The target is a KTSC domain-containing protein from Flavobacteriales.

Target sequence: MQNPNMPSSVIRKYFYKPELQILTIVYVSGAVYDYLDVPQQVFDDFRAAFSKGTYLNKNIKPNFCYEKRDDI

Starting binder: SRAEILARGIKRIMRDLKREYGGDAAFRETRIKLKALLAYVQSGELTVRVAVRALKRVLNRFVRAIGDRRLARYVDRFLREVERELRRAQ

Predicted complex (target, then binder):
């Protein structure tokens, strides 16, 4: 196998702050993103999705502002 | 620290708004969000940058709900001062 699929965008864990509508995504790469103004229903759909990574890419990334966390 | 500066600002705006709007239903929801934000700032669960954006969103929504120009000007001045203090600590 000469070209293994090693996506750095695989989700390791996530946290949702419903009071502030902030969804935090921690990728297996160690990258951390905060998605802003994510409605409760969108998070519920994300949590229930068969593929959370696919749902994120199709429904969250295009529609909500986000901030990547700096290491410092 | 910048987190301590922000936490003090959140406490101050909560006190000021409670004094002026403590009986208003819109403030009850705003206070819940500000208390949660304060807790997340104090625990380090949010970066200062994201916490400031959340603070702006919470306060601006409250301003719109009240619809008072004096409140709008006060909140704008408050937010500008907090950001100035955060820059000076950088």
């Amino acid at each position: 196998m000469q070209n293994p699929n090693m996506p750095s965008s695989v989700i390791r864990k996530y946290f949702y702050k419903p009071e502030l509508q902030i969804l935090t995504i921690v990728y297996v790469s160690g990258a951390v993103y905060d998605y802003l103004d994510v409605p409760q229903q969108v998070f519920d759909d994300f949590r229930a999705a068969f593929s959370k990574g696919t749902y994120l890419n199709k429904n969250i990334k295009p529609n909500f502002c986000y901030e990547k966390r700096d290491d410092i | 620290s910048r987190a301590e500066i922000l936490a003090r600002g959140i406490k101050r705006i909560m006190r000021d708004l409670k004094r002026e709007y403590g009986g208003d239903a819109a403030f009850r929801e705003t206070r819940i969000k500000l208390k949660a934000l304060l807790a997340y700032v104090q625990s380090g669960e949010l970066t200062v940058r994201v916490a400031v954006r959340a603070l702006k969103r919470v306060l601006n929504r409250f301003v719109r709900a009240i619809g008072d120009r004096r409140l709008a000007r006060y909140v704008d001045r408050f937010l500008r001062e907090v950001e100035r203090e955060l820059r000076r600590a950088q």

Every structure and binding outcome here is a computed prediction, with no experimental measurement behind it.

Trial 1 makes R2M+R53K in the starting design, the initial parent. Binder R2, in helix 1, has no steady target contact, while R53, in helix 3, rests against target L36 and forms a salt bridge with target E67. Relative to the parent, the pair is predicted to favor complex formation, and this design becomes the parent. K53 keeps the bridge but leaves L36, and M2 stays off the interface. Lysine apparently supplies the positive charge E67 needs, though the contacts do not explain the gain.

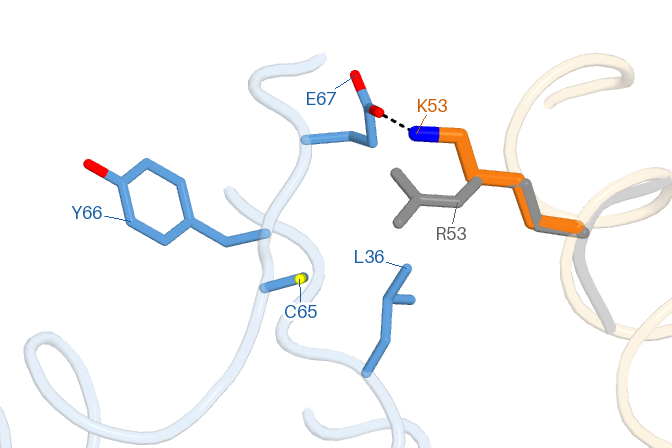
R53K is shown near target L36 and E67, with the old side chain gray, the new one orange and target residues blue. These views use one predicted model apiece and draw its polar contacts as dashes; only those that persist from model to model count as bonds in the text.

Trial 2 tries A36I+L46F. Binder A36, in helix 2, touches target E19, and loop residue L46 lies against target K17 and I22. Predicted affinity turns out far lower. Both larger side chains reach target L20, but binder Y40 loses its hydrogen bond to target E19. The added bulk may displace the tyrosine, so more contact need not mean a better fit.

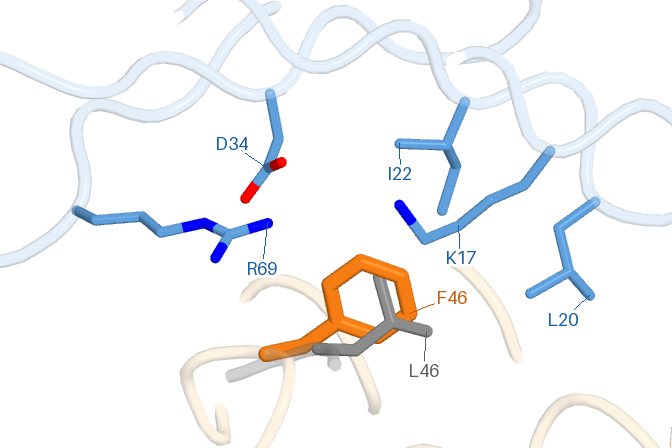
L46F is shown with target K17, L20 and I22.

Trial 3 is E45A+V50L. Binder E45, in a loop, hydrogen-bonds to target R69 through its backbone, and V50, in helix 3, packs against target D34 and E67. The computed verdict is a loss. A45 keeps the backbone bond, while L50 trades target E67 for I22 and L36. Binder L37, L46 and R57 each lose a packing contact, suggesting that leucine shifts how the binder sits.

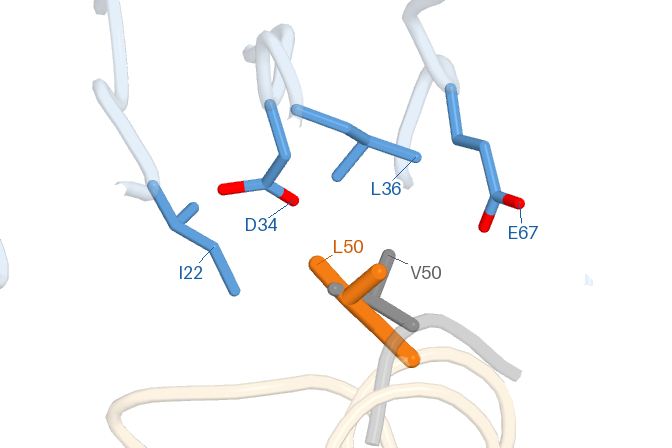
V50L is shown among target I22, D34, L36 and E67.

Trial 4 combines K33A+V50T+R57G. Binder K33, in helix 2, only grazes target E19 and L20; V50 meets target D34 and E67; and R57, in helix 3, packs against target D37 and forms a salt bridge with it. Modelled binding drops. T50 hydrogen-bonds to D34 but leaves E67, and G57 all but loses D37. The new bond may not repay the lost contacts, and glycine also tends to loosen helices.

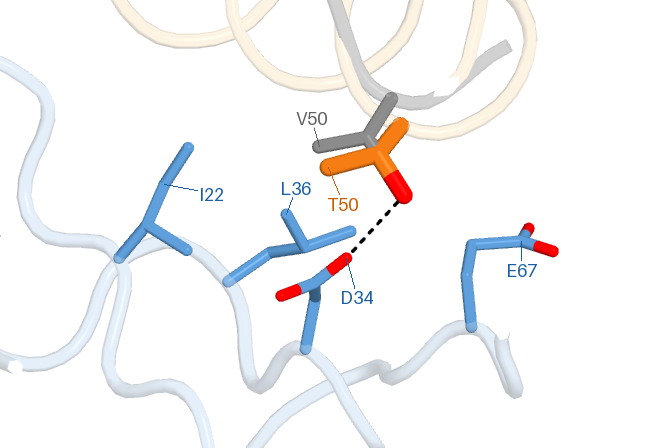
V50T is shown with target I22, D34, L36 and E67.

Trial 5 makes N60R+F78W, in binder helices 3 and 4, where neither residue steadily touches the target. The pair is predicted to leave complex formation essentially unaffected, and the parent stays. The new side chains also remain off the interface, which probably explains the indifference.

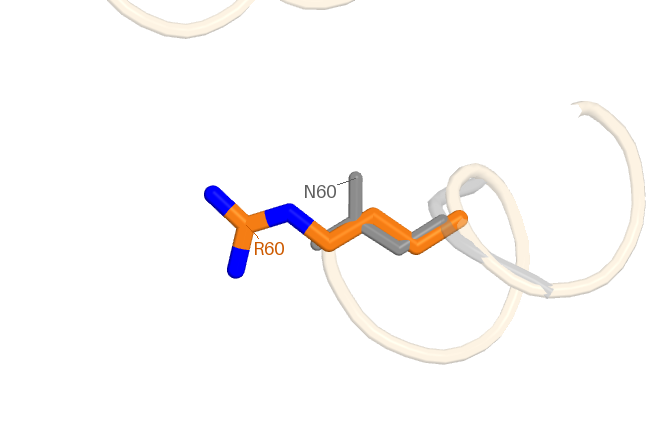
N60R is shown, with no target residue close enough to draw.

Trial 6 tries Y40L+E45M+R49K. Binder Y40, in helix 2, packs against target K17 and L20 and hydrogen-bonds to E19. Binder E45 makes its backbone bond to target R69, and R49, in helix 3, lies along target E67 in a salt bridge. Expected affinity is far lower, and the complex cannot be modelled reliably. Leucine lacks tyrosine's flat ring and hydroxyl, a plausible cause, although the other substitutions may contribute.

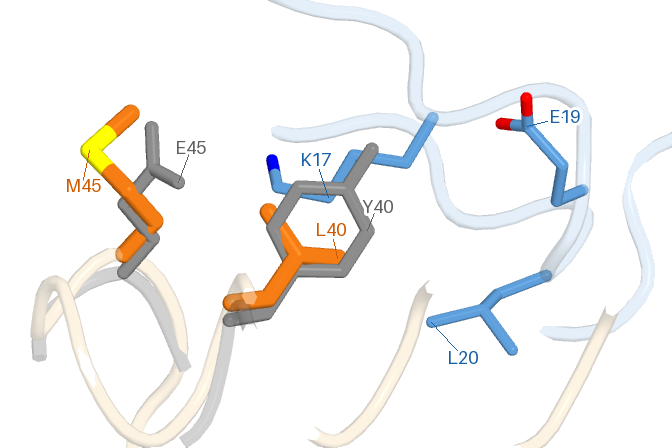
Y40L and E45M are shown with target K17, E19 and L20.

Trial 7 is A36V+Y40P, changing the two helix 2 residues that meet target E19. The predicted verdict is a heavy loss. V36 adds contact with target L20, but P40 retains only K17, and binder L46 comes away from target K17 and I22. New salt bridges from binder E45 to target K17 and R69 do not rescue it. Proline removes the hydrogen bond to E19 and probably distorts the helix too.

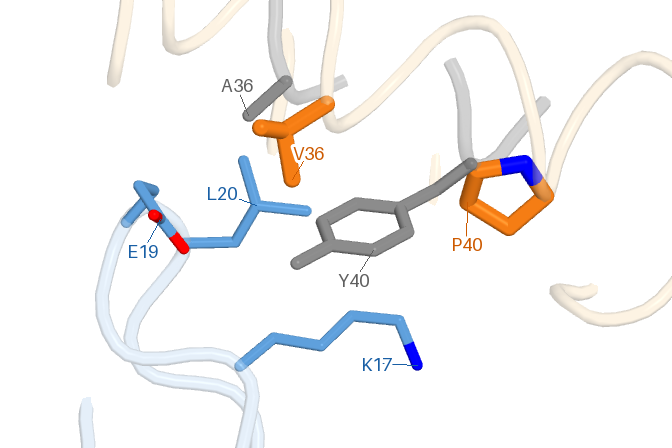
Y40P and A36V are shown beside target K17, E19 and L20.

Trial 8 makes K33V+Y40W, replacing the binder lysine that skims target E19 and L20 and the tyrosine that engages K17, E19 and L20. Computed binding falls steeply, and no dependable bound arrangement emerges. If position 40 is responsible, aromatic character is not enough: tryptophan is wider and places its hydrogen-bond donor differently.

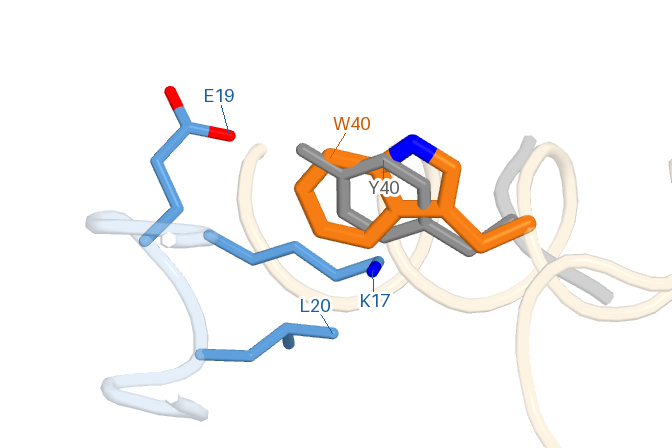
Y40W is shown with target K17, E19 and L20.

Trial 9 combines T47V+A54M+R57N. Binder T47, in the loop, touches target R69; A54, in helix 3, just brushes target I22; and R57 pairs with target D37. The set is predicted to strongly disfavor complex formation, with the binder's placement left uncertain. Methionine may overfill the space around position 54, but the three effects cannot be separated here.

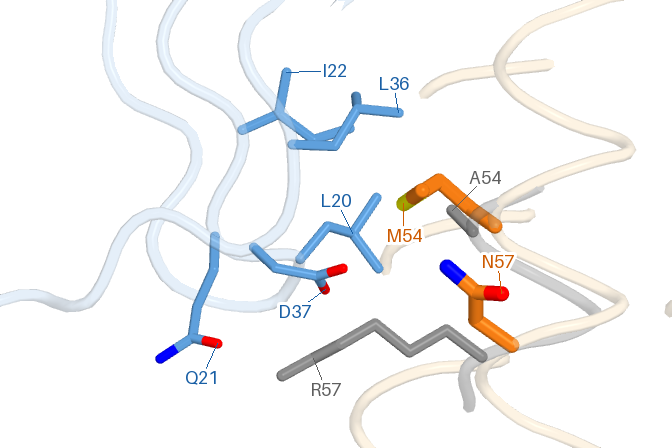
A54M and R57N are shown near target L20, I22, L36 and D37.

Trial 10 tries R57N+R61Q+D68M. Of these binder residues, only R57 has a steady target partner, D37. Predicted affinity is about unchanged, and the parent stays. N57 hydrogen-bonds to D37, binder K53 picks up target L36, and Q61 and M68 make no lasting contact. A neutral donor thus seems able to stand in for the salt bridge, which points toward A54M or T47V as the trouble in trial 9.

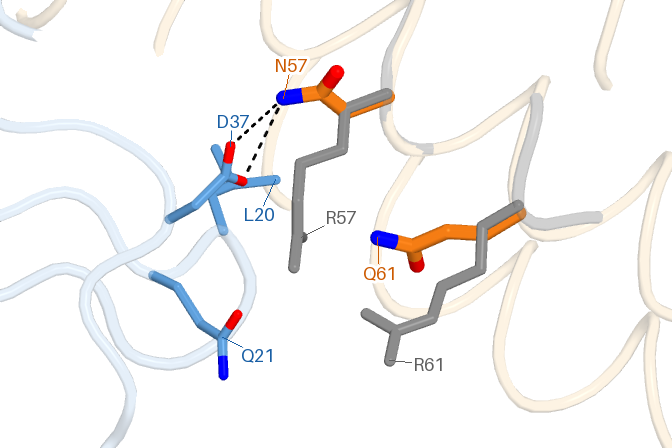
R57N and R61Q are shown with target L20, Q21 and D37.

Trial 11 is L37N+A54N. Binder L37, in helix 2, packs against target L20, and A54 sits at the edge of target I22. The computed verdict is a large loss, with no trustworthy model of the complex. Polar amides probably suit this hydrophobic patch poorly, since burying them sheds water without providing new hydrogen-bond partners.

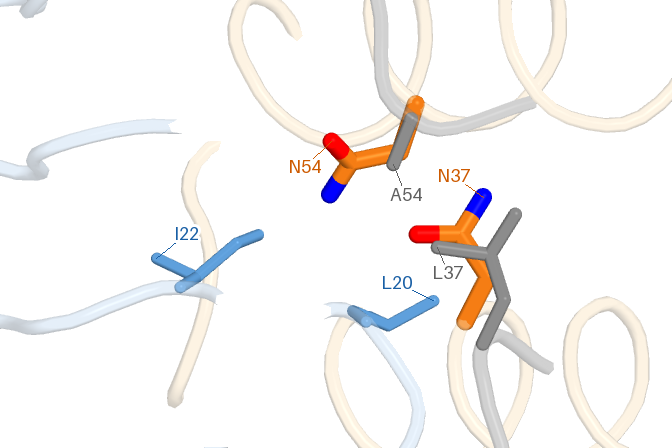
A54N and L37N are shown beside target L20 and I22.

Trial 12 makes L37H+E45Y, altering the binder leucine on target L20 and the glutamate whose backbone binds target R69. Predicted binding drops sharply, and the binder finds no convincing position. Histidine again brings polarity next to L20, though the bulky tyrosine in the loop could also be responsible.

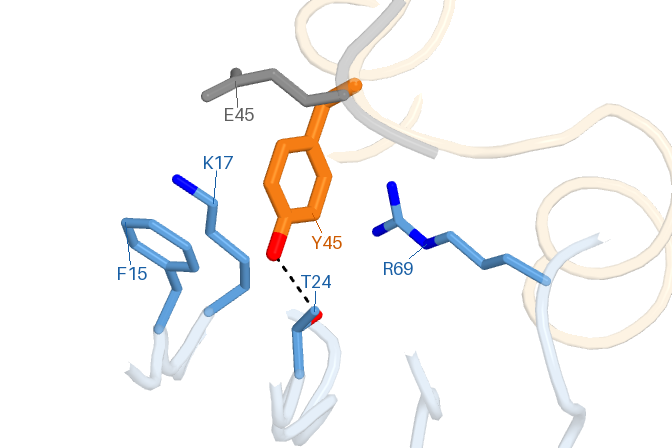
E45Y is shown with target F15, K17, T24 and R69.

Trial 13 tries K33L+Y40V. Binder K33 is marginal to the interface, whereas Y40 spans target K17, E19 and L20. In the prediction, the pair strongly disfavors complex formation and leaves the bound geometry unresolved. Valine is short, cannot hydrogen-bond through its side chain and suits helices poorly. Every Y40 replacement has fared badly, which implicates the tyrosine even though none was made alone.

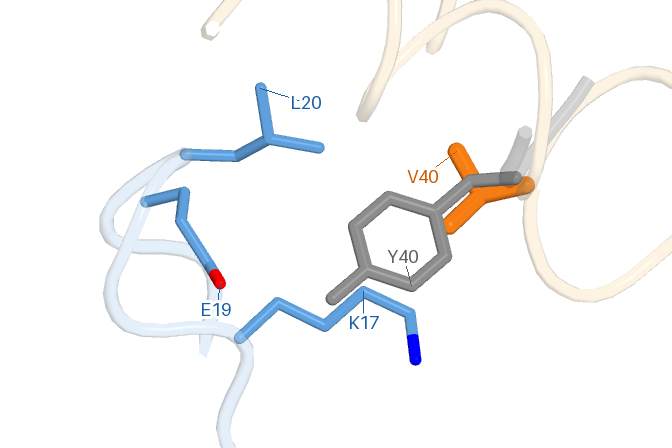
Y40V is shown near target K17, E19 and L20.

Trial 14 combines R31E+L37A+Y74L. Binder R31, in helix 2, and Y74, in helix 4, have no steady target contact, while L37 lies on target L20. Expected affinity turns out higher, and this design becomes the parent. A37 still touches L20, and binder A54 now packs there too. A smaller nonpolar side chain may let L20 settle between helices 2 and 3. E31 and L74 stay off the interface but could help indirectly, so the credit belongs to the set.

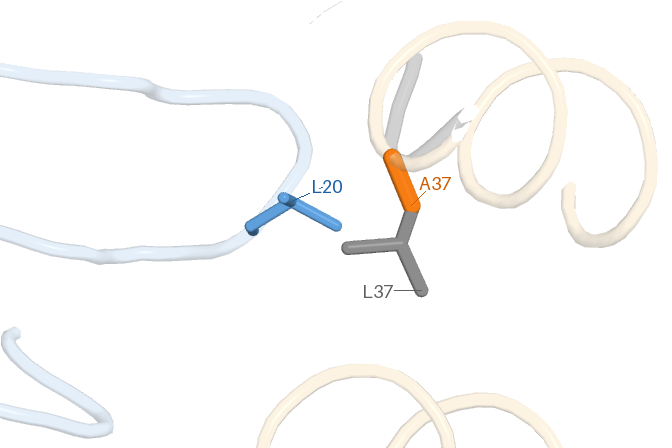
L37A is shown against target L20.

Trial 15 makes D24E+A51G+E83R, in a binder loop, helix 3 and helix 4, all without steady target contact. The predicted verdict is neutral, and the parent stays. The new residues gain no partners. Binder R57 reaches target L36, while binder L46 and A54 slip from target I22 and L20 respectively, shifts that seem to matter little overall.

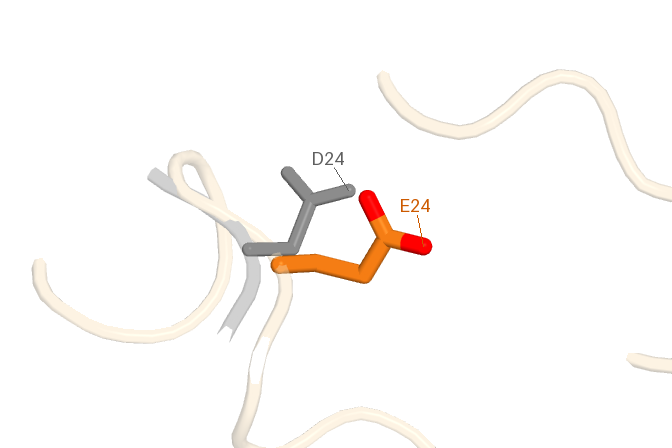
D24E is shown, with no target residue within drawing range.

Trial 16 is E45D+R57Y. Binder E45 holds target R69 through its backbone, and R57 forms the salt bridge to target D37. Modelled binding declines. D45 adds a backbone bond to target K17, but Y57 merely leans on D37, and binder A54 leaves target L20. Taken with the glycine and asparagine variants, this suggests that D37 wants a polar bond from position 57, beyond simple contact.

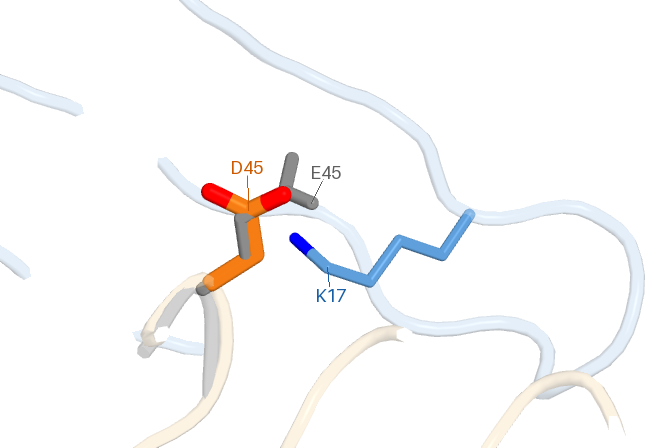
E45D is shown next to target K17.

Trial 17 tries L46M+K53S+R61K. Binder L46 packs against target K17 and I22, K53 pairs with target E67, and R61 scarcely reaches target Q21. The set is predicted to disfavor complex formation. M46 moves over to target L20, S53 only grazes L36, and K61 has no steady contact. The lost salt bridge to E67 and the rearranged loop packing are both plausible causes.

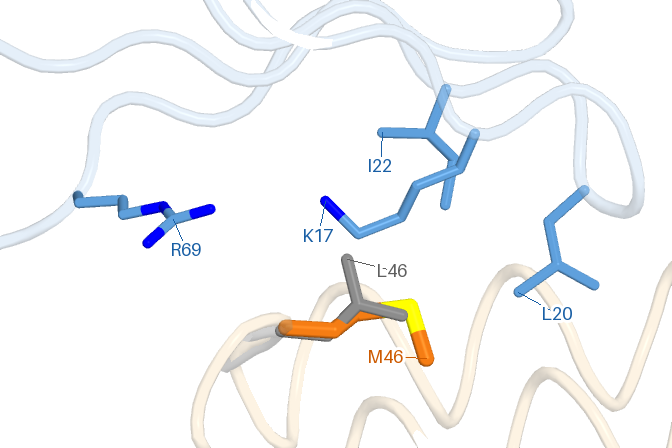
L46M is shown with target K17, L20, I22 and R69.

The best design overall comes from trial 14 and carries R2M+R31E+L37A+R53K+Y74L. It is predicted to bind far better than the starting design, with a confidently modelled interface.

Final binder: SMAEILARGIKRIMRDLKREYGGDAAFRETEIKLKAALAYVQSGELTVRVAVKALKRVLNRFVRAIGDRRLARLVDRFLREVERELRRAQ

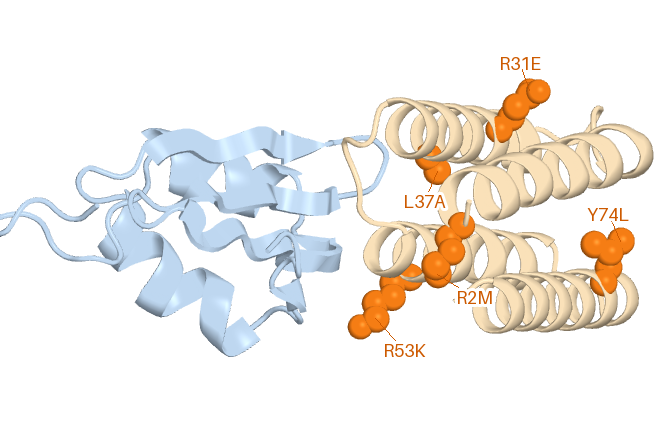
The final complex is shown with the target pale blue, the binder pale orange and side chains that differ from the start as orange spheres.

The predictions favor a binder that fits closely around target L20 and I22 and answers the nearby acidic residues with polar partners, although every trial changed several residues, so single-position preferences remain inferences. Binder position 40 appears to need tyrosine, with its ring on target K17 and L20 and its hydrogen bond to E19. Small nonpolar alanines suit binder positions 36, 37 and 54, while L46 and V50 provide moderately sized packing. In the binder loop, the backbone of E45 and the contact from T47 hold target R69, and no design replacing either keeps pace with its parent.

Target E67 is best served, in these models, by positive side chains at binder positions 49 and 53, and target D37 by arginine or a donor such as asparagine at 57. The predictions argue against replacing Y40, adding bulk at 36, 46, 50 or 54, placing polar groups at 37 or 54, and removing a polar bond to the target's acidic residues without supplying another.